# Nanobody variants against a Bacteroidota S23 ribosomal protein

An asparagine near the N terminus of the target, an S23 ribosomal protein from Bacteroidota, formed a hub of hydrogen bonds with the starting nanobody's CDR3. Around it lay a largely helical surface of charged, aliphatic and aromatic side chains. All structures and effects on binding were computed with a model, not measured.

Target sequence: MQSFRDLNCWKEARVFRNLMFELSKSFPVEENYRLVDQLVRSSRGITAAIAEGHGRYHYQENIRYCRVARGSLEETLDHLITALDCRYIAQEQLENYEKHYNTILALLNGYISYLKKRKEN

Starting nanobody: EVQLVESGGGVVQPGGSLRLSCAASGFTISSYTMYWYRQAAGIERELIASILSGGLKWYVDSVKGRFTISRDNSENTMYLQMNSLRAEDTGLYYCATSDLSSPVGDAVWGQGTLVTVSS

Folding the sequences together gives this model.
Amino acid sequence: MQSFRDLNCWKEARVFRNLMFELSKSFPVEENYRLVDQLVRSSRGITAAIAEGHGRYHYQENIRYCRVARGSLEETLDHLITALDCRYIAQEQLENYEKHYNTILALLNGYISYLKKRKEN
Amino acid sequence: EVQLVESGGGVVQPGGSLRLSCAASGFTISSYTMYWYRQAAGIERELIASILSGGLKWYVDSVKGRFTISRDNSENTMYLQMNSLRAEDTGLYYCATSDLSSPVGDAVWGQGTLVTVSS
């Protein structure tokens, strides 16, 4: 494995991160330092944590950062629910984002399991 | 075995249109993100469009509004509709996805289809 860019969870999280940035542009200007900042930060935190974990020497440290990434993924979903509650997005939009959230979650959990097996060997 | 085969490239005048196809076998395209890349001579491959498992779409700024990514799940085929083509769109166009047999997946590429935009 040559780069974190080859990780399926990172690839899917990258697409998600970029979509969150585009979505944030549609929020009211008064949210710039509130919900926009939170959404962009948490979504960028997903890919950053995956990359940082990949850069660690030990499998257990990599697993720890993948769990941080999973937490940032959950936080991003919470911000999307906030956007729904504020009526910045429609229910259908949230459902579509949640489908991709579930894909990333499954890939992250699979990667964590892979790392646990490699650690034990 | 996961395979991707592009088709639909050709020579077109500026302002013209082409539709590229990416036929997939060995996996269900609706389950994961699919990508279109292009490569101009002497340049690294550039990601230009993606379609997510949930149907959401992403485009690089240089093609936004001109290109449309889509897929037909019944034919397991992805498309790139390219409108208002410009000379700088000339290049090899690749579809791609990840090898999904492990969480550490290498890219799976088609062989590419050539698009030439010239007067």

Residues are numbered sequentially along each chain, not by an antibody scheme, which makes that asparagine the target's Asn8. All mutations were in the nanobody.

## 1. D106N

The first mutant replaced CDR3's Asp106, which sat near the like-charged Asp6 of the target, with asparagine. It ranked lower than the start, which remained the working design. The model could not place this mutant reliably, so the cost of removing an apparent repulsion went unexplained.

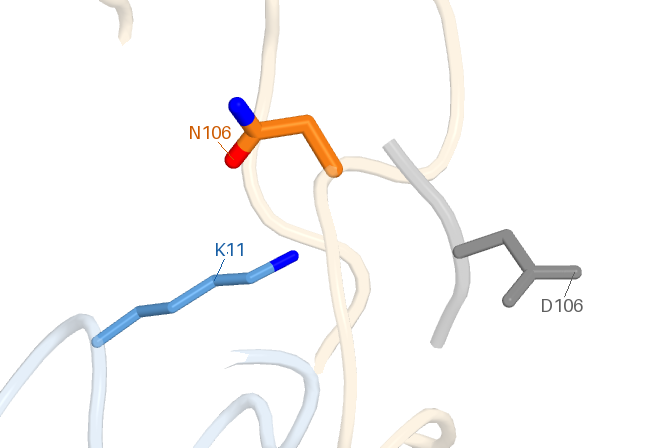
D106N laid onto the earlier design's pose, with the old side chain gray, the new one orange and target Lys11 blue. Only one of the repeated predictions is pictured each time, with dashes for its possible hydrogen bonds; some don't hold up in repeat predictions, and the text doesn't count them.

## 2. S102D

Ser102 in CDR3, which shared a backbone hydrogen bond with target Asn8, became aspartate. The mutation was predicted to diminish binding. No dependable pose emerged, though a negative charge may have been unwelcome in this part of the loop.

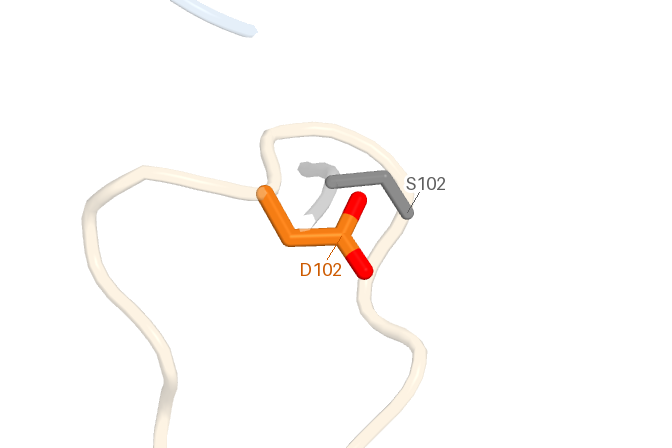
Close-up of S102D, with no target residue near enough to be drawn.

## 3. V104P

Proline replaced Val104, a CDR3 residue nestled against target Leu7, Tyr111 and Tyr114. This was predicted to be deleterious. The binding geometry was uncertain, but proline restricts the backbone and lacks an amide hydrogen, either of which could have disturbed the loop.

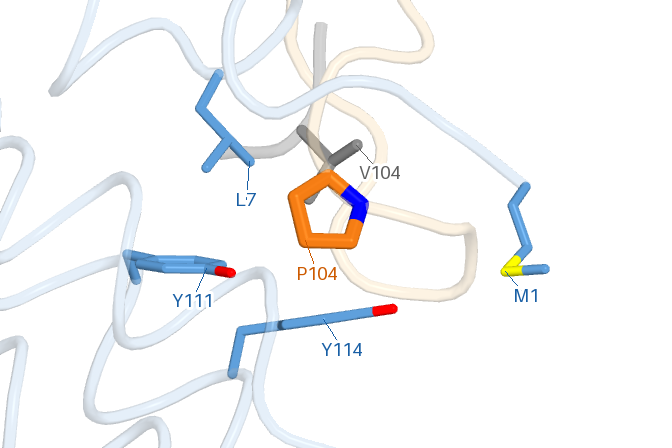
V104P among target Met1, Leu7, Tyr111 and Tyr114.

## 4. S98T

CDR3's Ser98, hydrogen-bonded to target Asn8, was changed to threonine. The mutant ranked below the working design, and its contacts could not be assigned with confidence. Since threonine retains a hydroxyl, its extra methyl group may have been the obstacle.

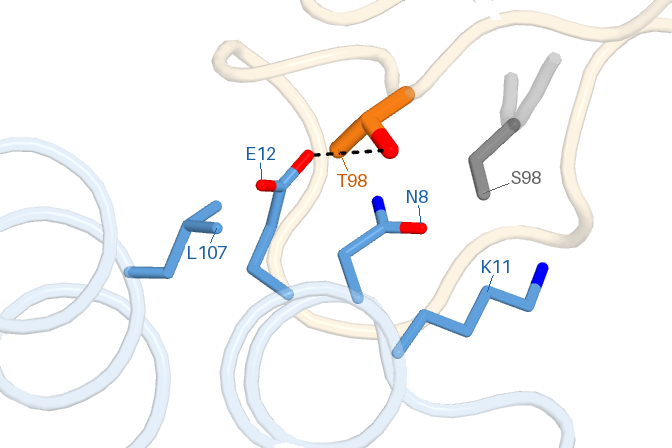
S98T with target Asn8, Lys11, Glu12 and Leu107.

## 5. G105Q

Gly105 in CDR3 only grazed target Asp6, Asn8 and Lys11. Putting glutamine there was predicted to destabilize the complex. The model settled on no convincing arrangement; perhaps the loop depended on glycine's small size or backbone freedom.

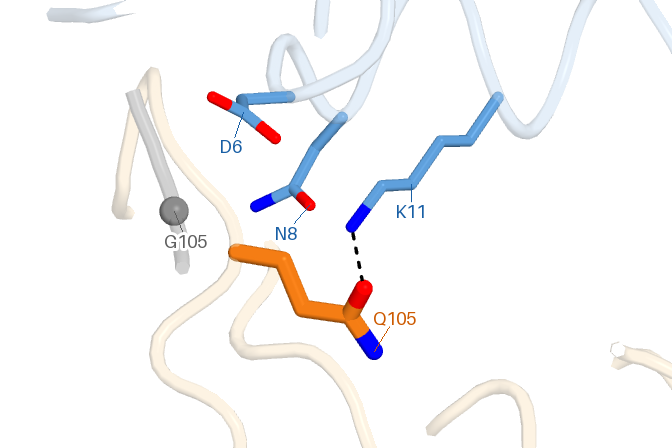
G105Q beside target Asp6, Asn8 and Lys11.

## 6. S98L

Leucine was next tried in place of Ser98, the CDR3 hydrogen-bond partner of target Asn8. It was predicted to be damaging and gave no trustworthy pose. Both leucine and threonine are bulkier than serine, which suggested limited room here.

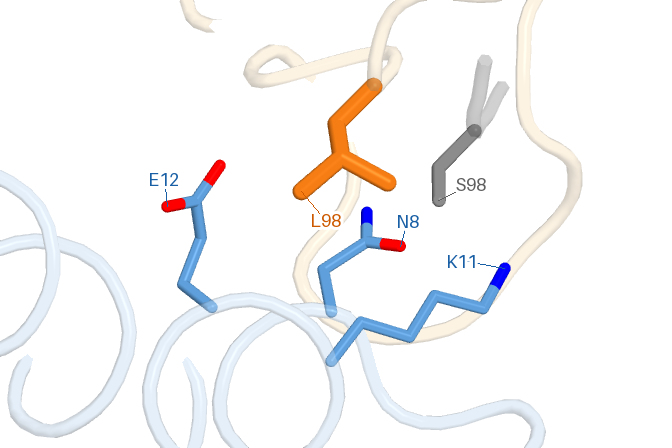
S98L near target Asn8, Lys11 and Glu12.

## 7. W58L

In CDR2, Trp58 rested against target Asn18 and was exchanged for leucine. The result ranked lower, leaving the start as the working design. Its placement was unresolved, but leucine plausibly covered less of the helix than the broad indole ring had.

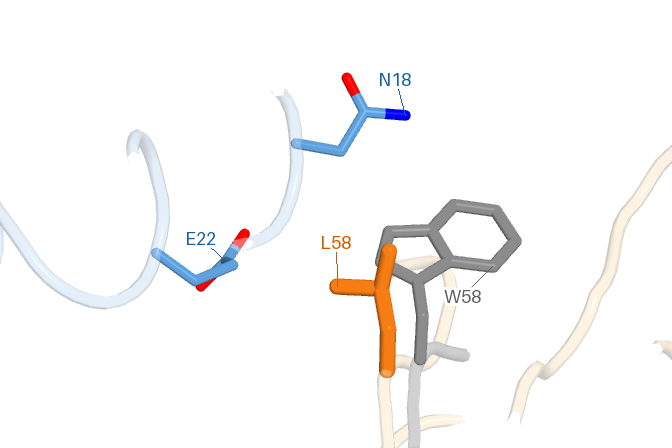
W58L with target Asn18 and Glu22.

## 8. A107T

Threonine replaced CDR3's Ala107, which made only glancing contact with target Lys11. The mutation was predicted to boost binding and entered the working design. Thr107 formed a hydrogen bond with Lys11, so the gain probably came from offering the lysine a polar partner where there had been only a methyl group.

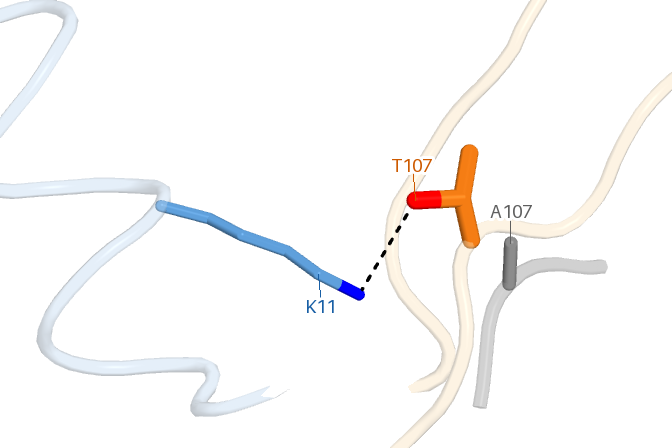
A107T next to target Lys11.

## 9. L100Y

Leu100 in CDR3, which lay against target Asn8, became tyrosine. This mutant ranked far higher and became the working design, carrying A107T with it.

Tyr100 still touched Asn8, but also reached target Glu12 and Leu107 and hydrogen-bonded to Glu12. Tyrosine likely suited this mixed patch because its ring could cover nonpolar atoms while its hydroxyl could donate to a carboxylate.

Elsewhere, binder Tyr32 met target Thr103 and Leu107, and binder Thr33 added a backbone hydrogen bond with Glu12. The binder's Trp58, Val104 and Thr107 lost their respective interactions with target Asn18, Tyr114 and Lys11.

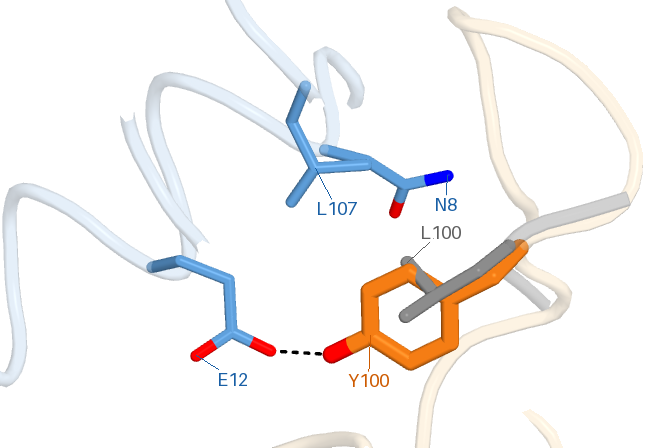
L100Y with target Asn8, Glu12 and Leu107.

## 10. T33H

Histidine was substituted for CDR1's Thr33, which hydrogen-bonded to target Glu12 and leaned on Val15. The change was predicted to be severely damaging and was not kept. No reliable complex was obtained; the imidazole may have been too large to reproduce threonine's fit against Glu12.

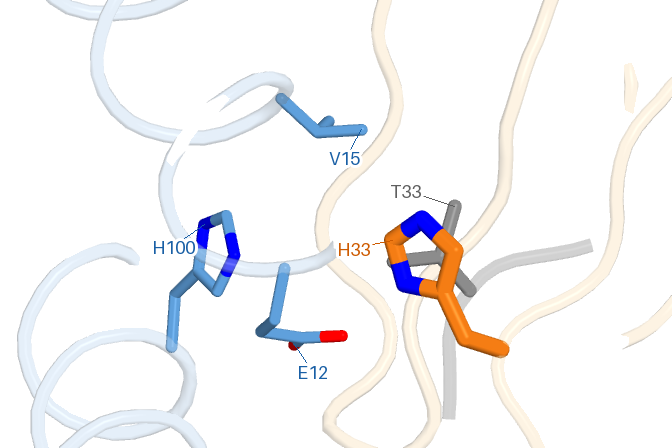
T33H near target Glu12, Val15 and His100.

## 11. S102N

CDR3's Ser102, still joined to target Asn8 by a backbone hydrogen bond, was changed to asparagine. Predicted to be beneficial, the mutation joined A107T and L100Y in the working design.

Asn102 kept the same bond, so its own contacts did not explain the gain. The binder's Leu47, Ser50 and Trp58 picked up packing with target Arg14, Val15 and Asn18, respectively, while the contacts recently gained by binder Tyr32 and Thr33 disappeared. A neutral amide may have subtly reseated the nanobody without the charge that aspartate had brought.

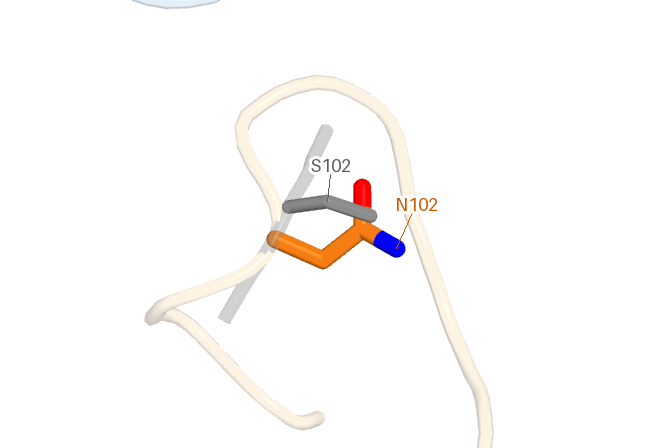
Close-up of S102N, where no target residue lay within drawing distance.

## 12. T33H

Histidine was tried at CDR1 position 33 of the updated working design, where threonine hydrogen-bonded to target Glu12. The mutant ranked far lower and again could not be positioned with confidence. The same result in both backgrounds suggested a need for a small polar side chain.

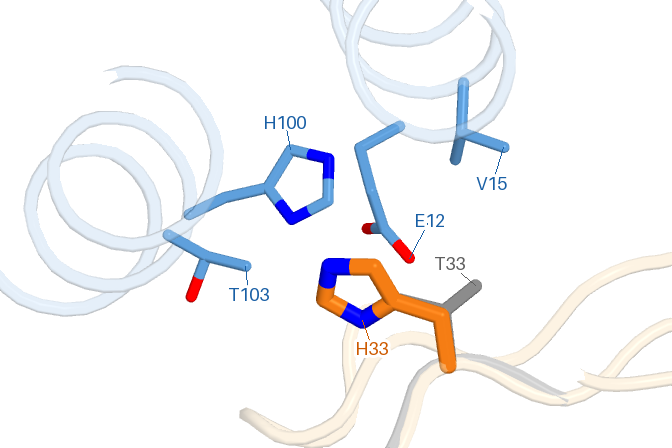
T33H laid onto the earlier design's pose, with target Glu12, Val15, His100 and Thr103.

## 13. Y100L

Tyr100 in CDR3 hydrogen-bonded to target Glu12 and lay against Glu12, Thr103 and Leu107. Returning it to leucine was predicted to diminish binding sharply, so tyrosine stayed.

Leu100 merely brushed target Asn8 and Leu107. Binder Tyr35 lost contact with target Val15, and binder Val104 lost its main-chain hydrogen bond to Asn8. New packing by binder Thr33 and Pro103 evidently did not compensate, supporting the inference that tyrosine's reach and hydroxyl mattered.

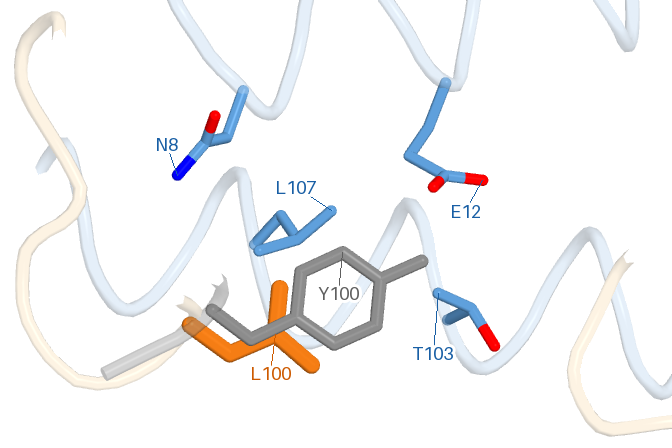
Y100L with target Asn8, Glu12, Thr103 and Leu107.

## 14. Y35H

CDR1's Tyr35, in contact with target Val15, was mutated to histidine. This was predicted to destabilize the complex and was not carried forward.

His35 scarcely reached Val15, probably because its smaller, more polar ring made a poorer cover for valine. Binder Tyr32 and Thr33 regained contacts, but Leu47 and So50 lost their packing and Val104 its bond to target Asn8.

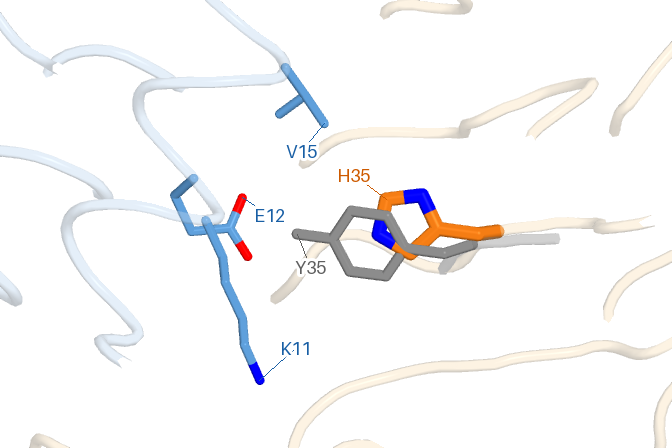
Y35H beside target Lys11, Glu12 and Val15.

## 15. L56D

Aspartate replaced Leu56 of CDR2, which sat among target Leu19, Asn96 and Tyr97. The mutation was predicted to be strongly deleterious, and leucine was retained. Asp56 packed against Tyr97 alone. The likely costs were lost hydrophobic contact and a charge placed against a largely nonpolar patch.

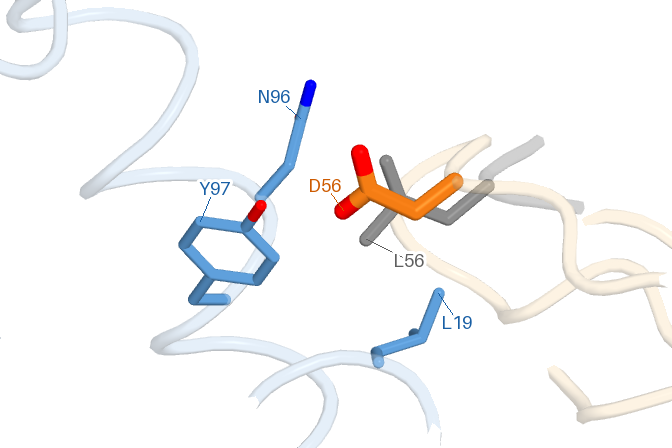
L56D among target Leu19, Asn96 and Tyr97.

## 16. V104T

Val104 in CDR3 touched target Tyr111 and Tyr114 and bonded to Asn8, backbone to backbone. With threonine in its place, the mutant ranked far below the working design.

Thr104 kept Tyr114 and made a backbone hydrogen bond with target Gln2, but lost the Tyr111 and Asn8 interactions. Binder Tyr35 and Tyr100 also lost packing against target Val15 and Glu12, respectively, while binder Thr33 gained some against Glu12. Threonine is nearly valine's shape, so polarity was the probable cause.

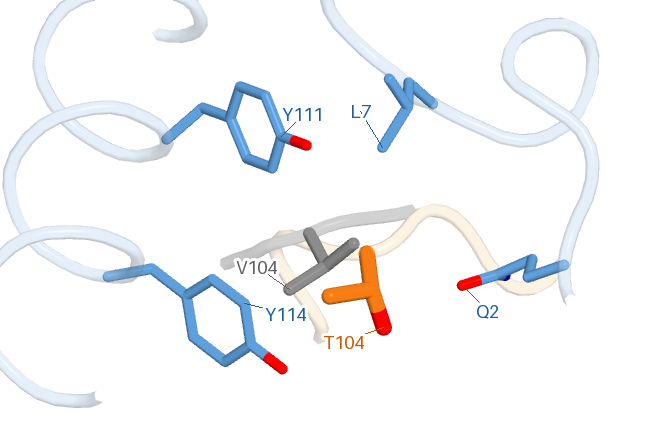
V104T with target Gln2, Leu7, Tyr111 and Tyr114.

## What the predictions favored

The best design overall combined A107T, L100Y and S102N. It ranked far higher than the start, and its interface was modelled with confidence.

Final nanobody: EVQLVESGGGVVQPGGSLRLSCAASGFTISSYTMYWYRQAAGIERELIASILSGGLKWYVDSVKGRFTISRDNSENTMYLQMNSLRAEDTGLYYCATSDYSNPVGDTVWGQGTLVTVSS

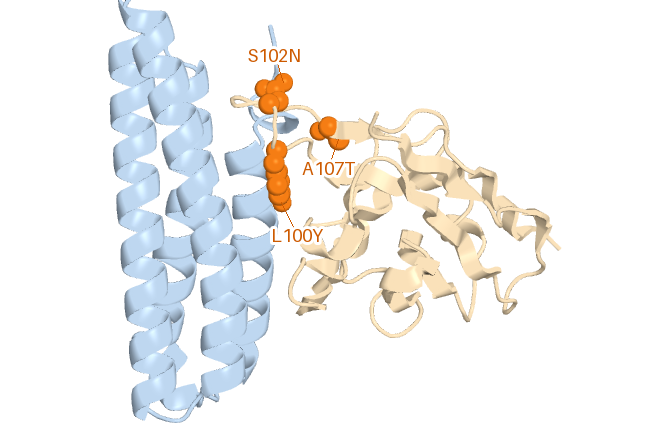
The whole final complex, with the target pale blue, the binder pale orange and the side chains that differ from the start as orange spheres.

In CDR3, the predictions favored tyrosine at position 100, spanning target Glu12, Thr103 and Leu107, and nonpolar valine at 104 against target Tyr111 and Tyr114. They also preferred neutral asparagine at 102 and small hydroxyl side chains at 98 and 107, both of which ended up bonded to target Lys11. Backbone hydrogen bonds tied binder residues 99, 102, 104 and 106 to target Asn8, suggesting that loop shape mattered too.

Outside CDR3, the model favored small, polar Thr33 at target Glu12, aromatic Tyr35 over target Val15, and hydrophobic Leu56 and Trp58 around target Leu19. Packing by binder Leu52 and framework salt bridges from Glu44 and Lys64 to target Arg5 and Glu22 appeared in the final complex but were never tested.

The predictions weighed most heavily against histidine at binder position 33, aspartate at 56, leucine at 100 and threonine at 104. They also disfavored added bulk at 98 or 105, smaller side chains at 35 or 58, aspartate at 102, proline at 104 and asparagine at 106.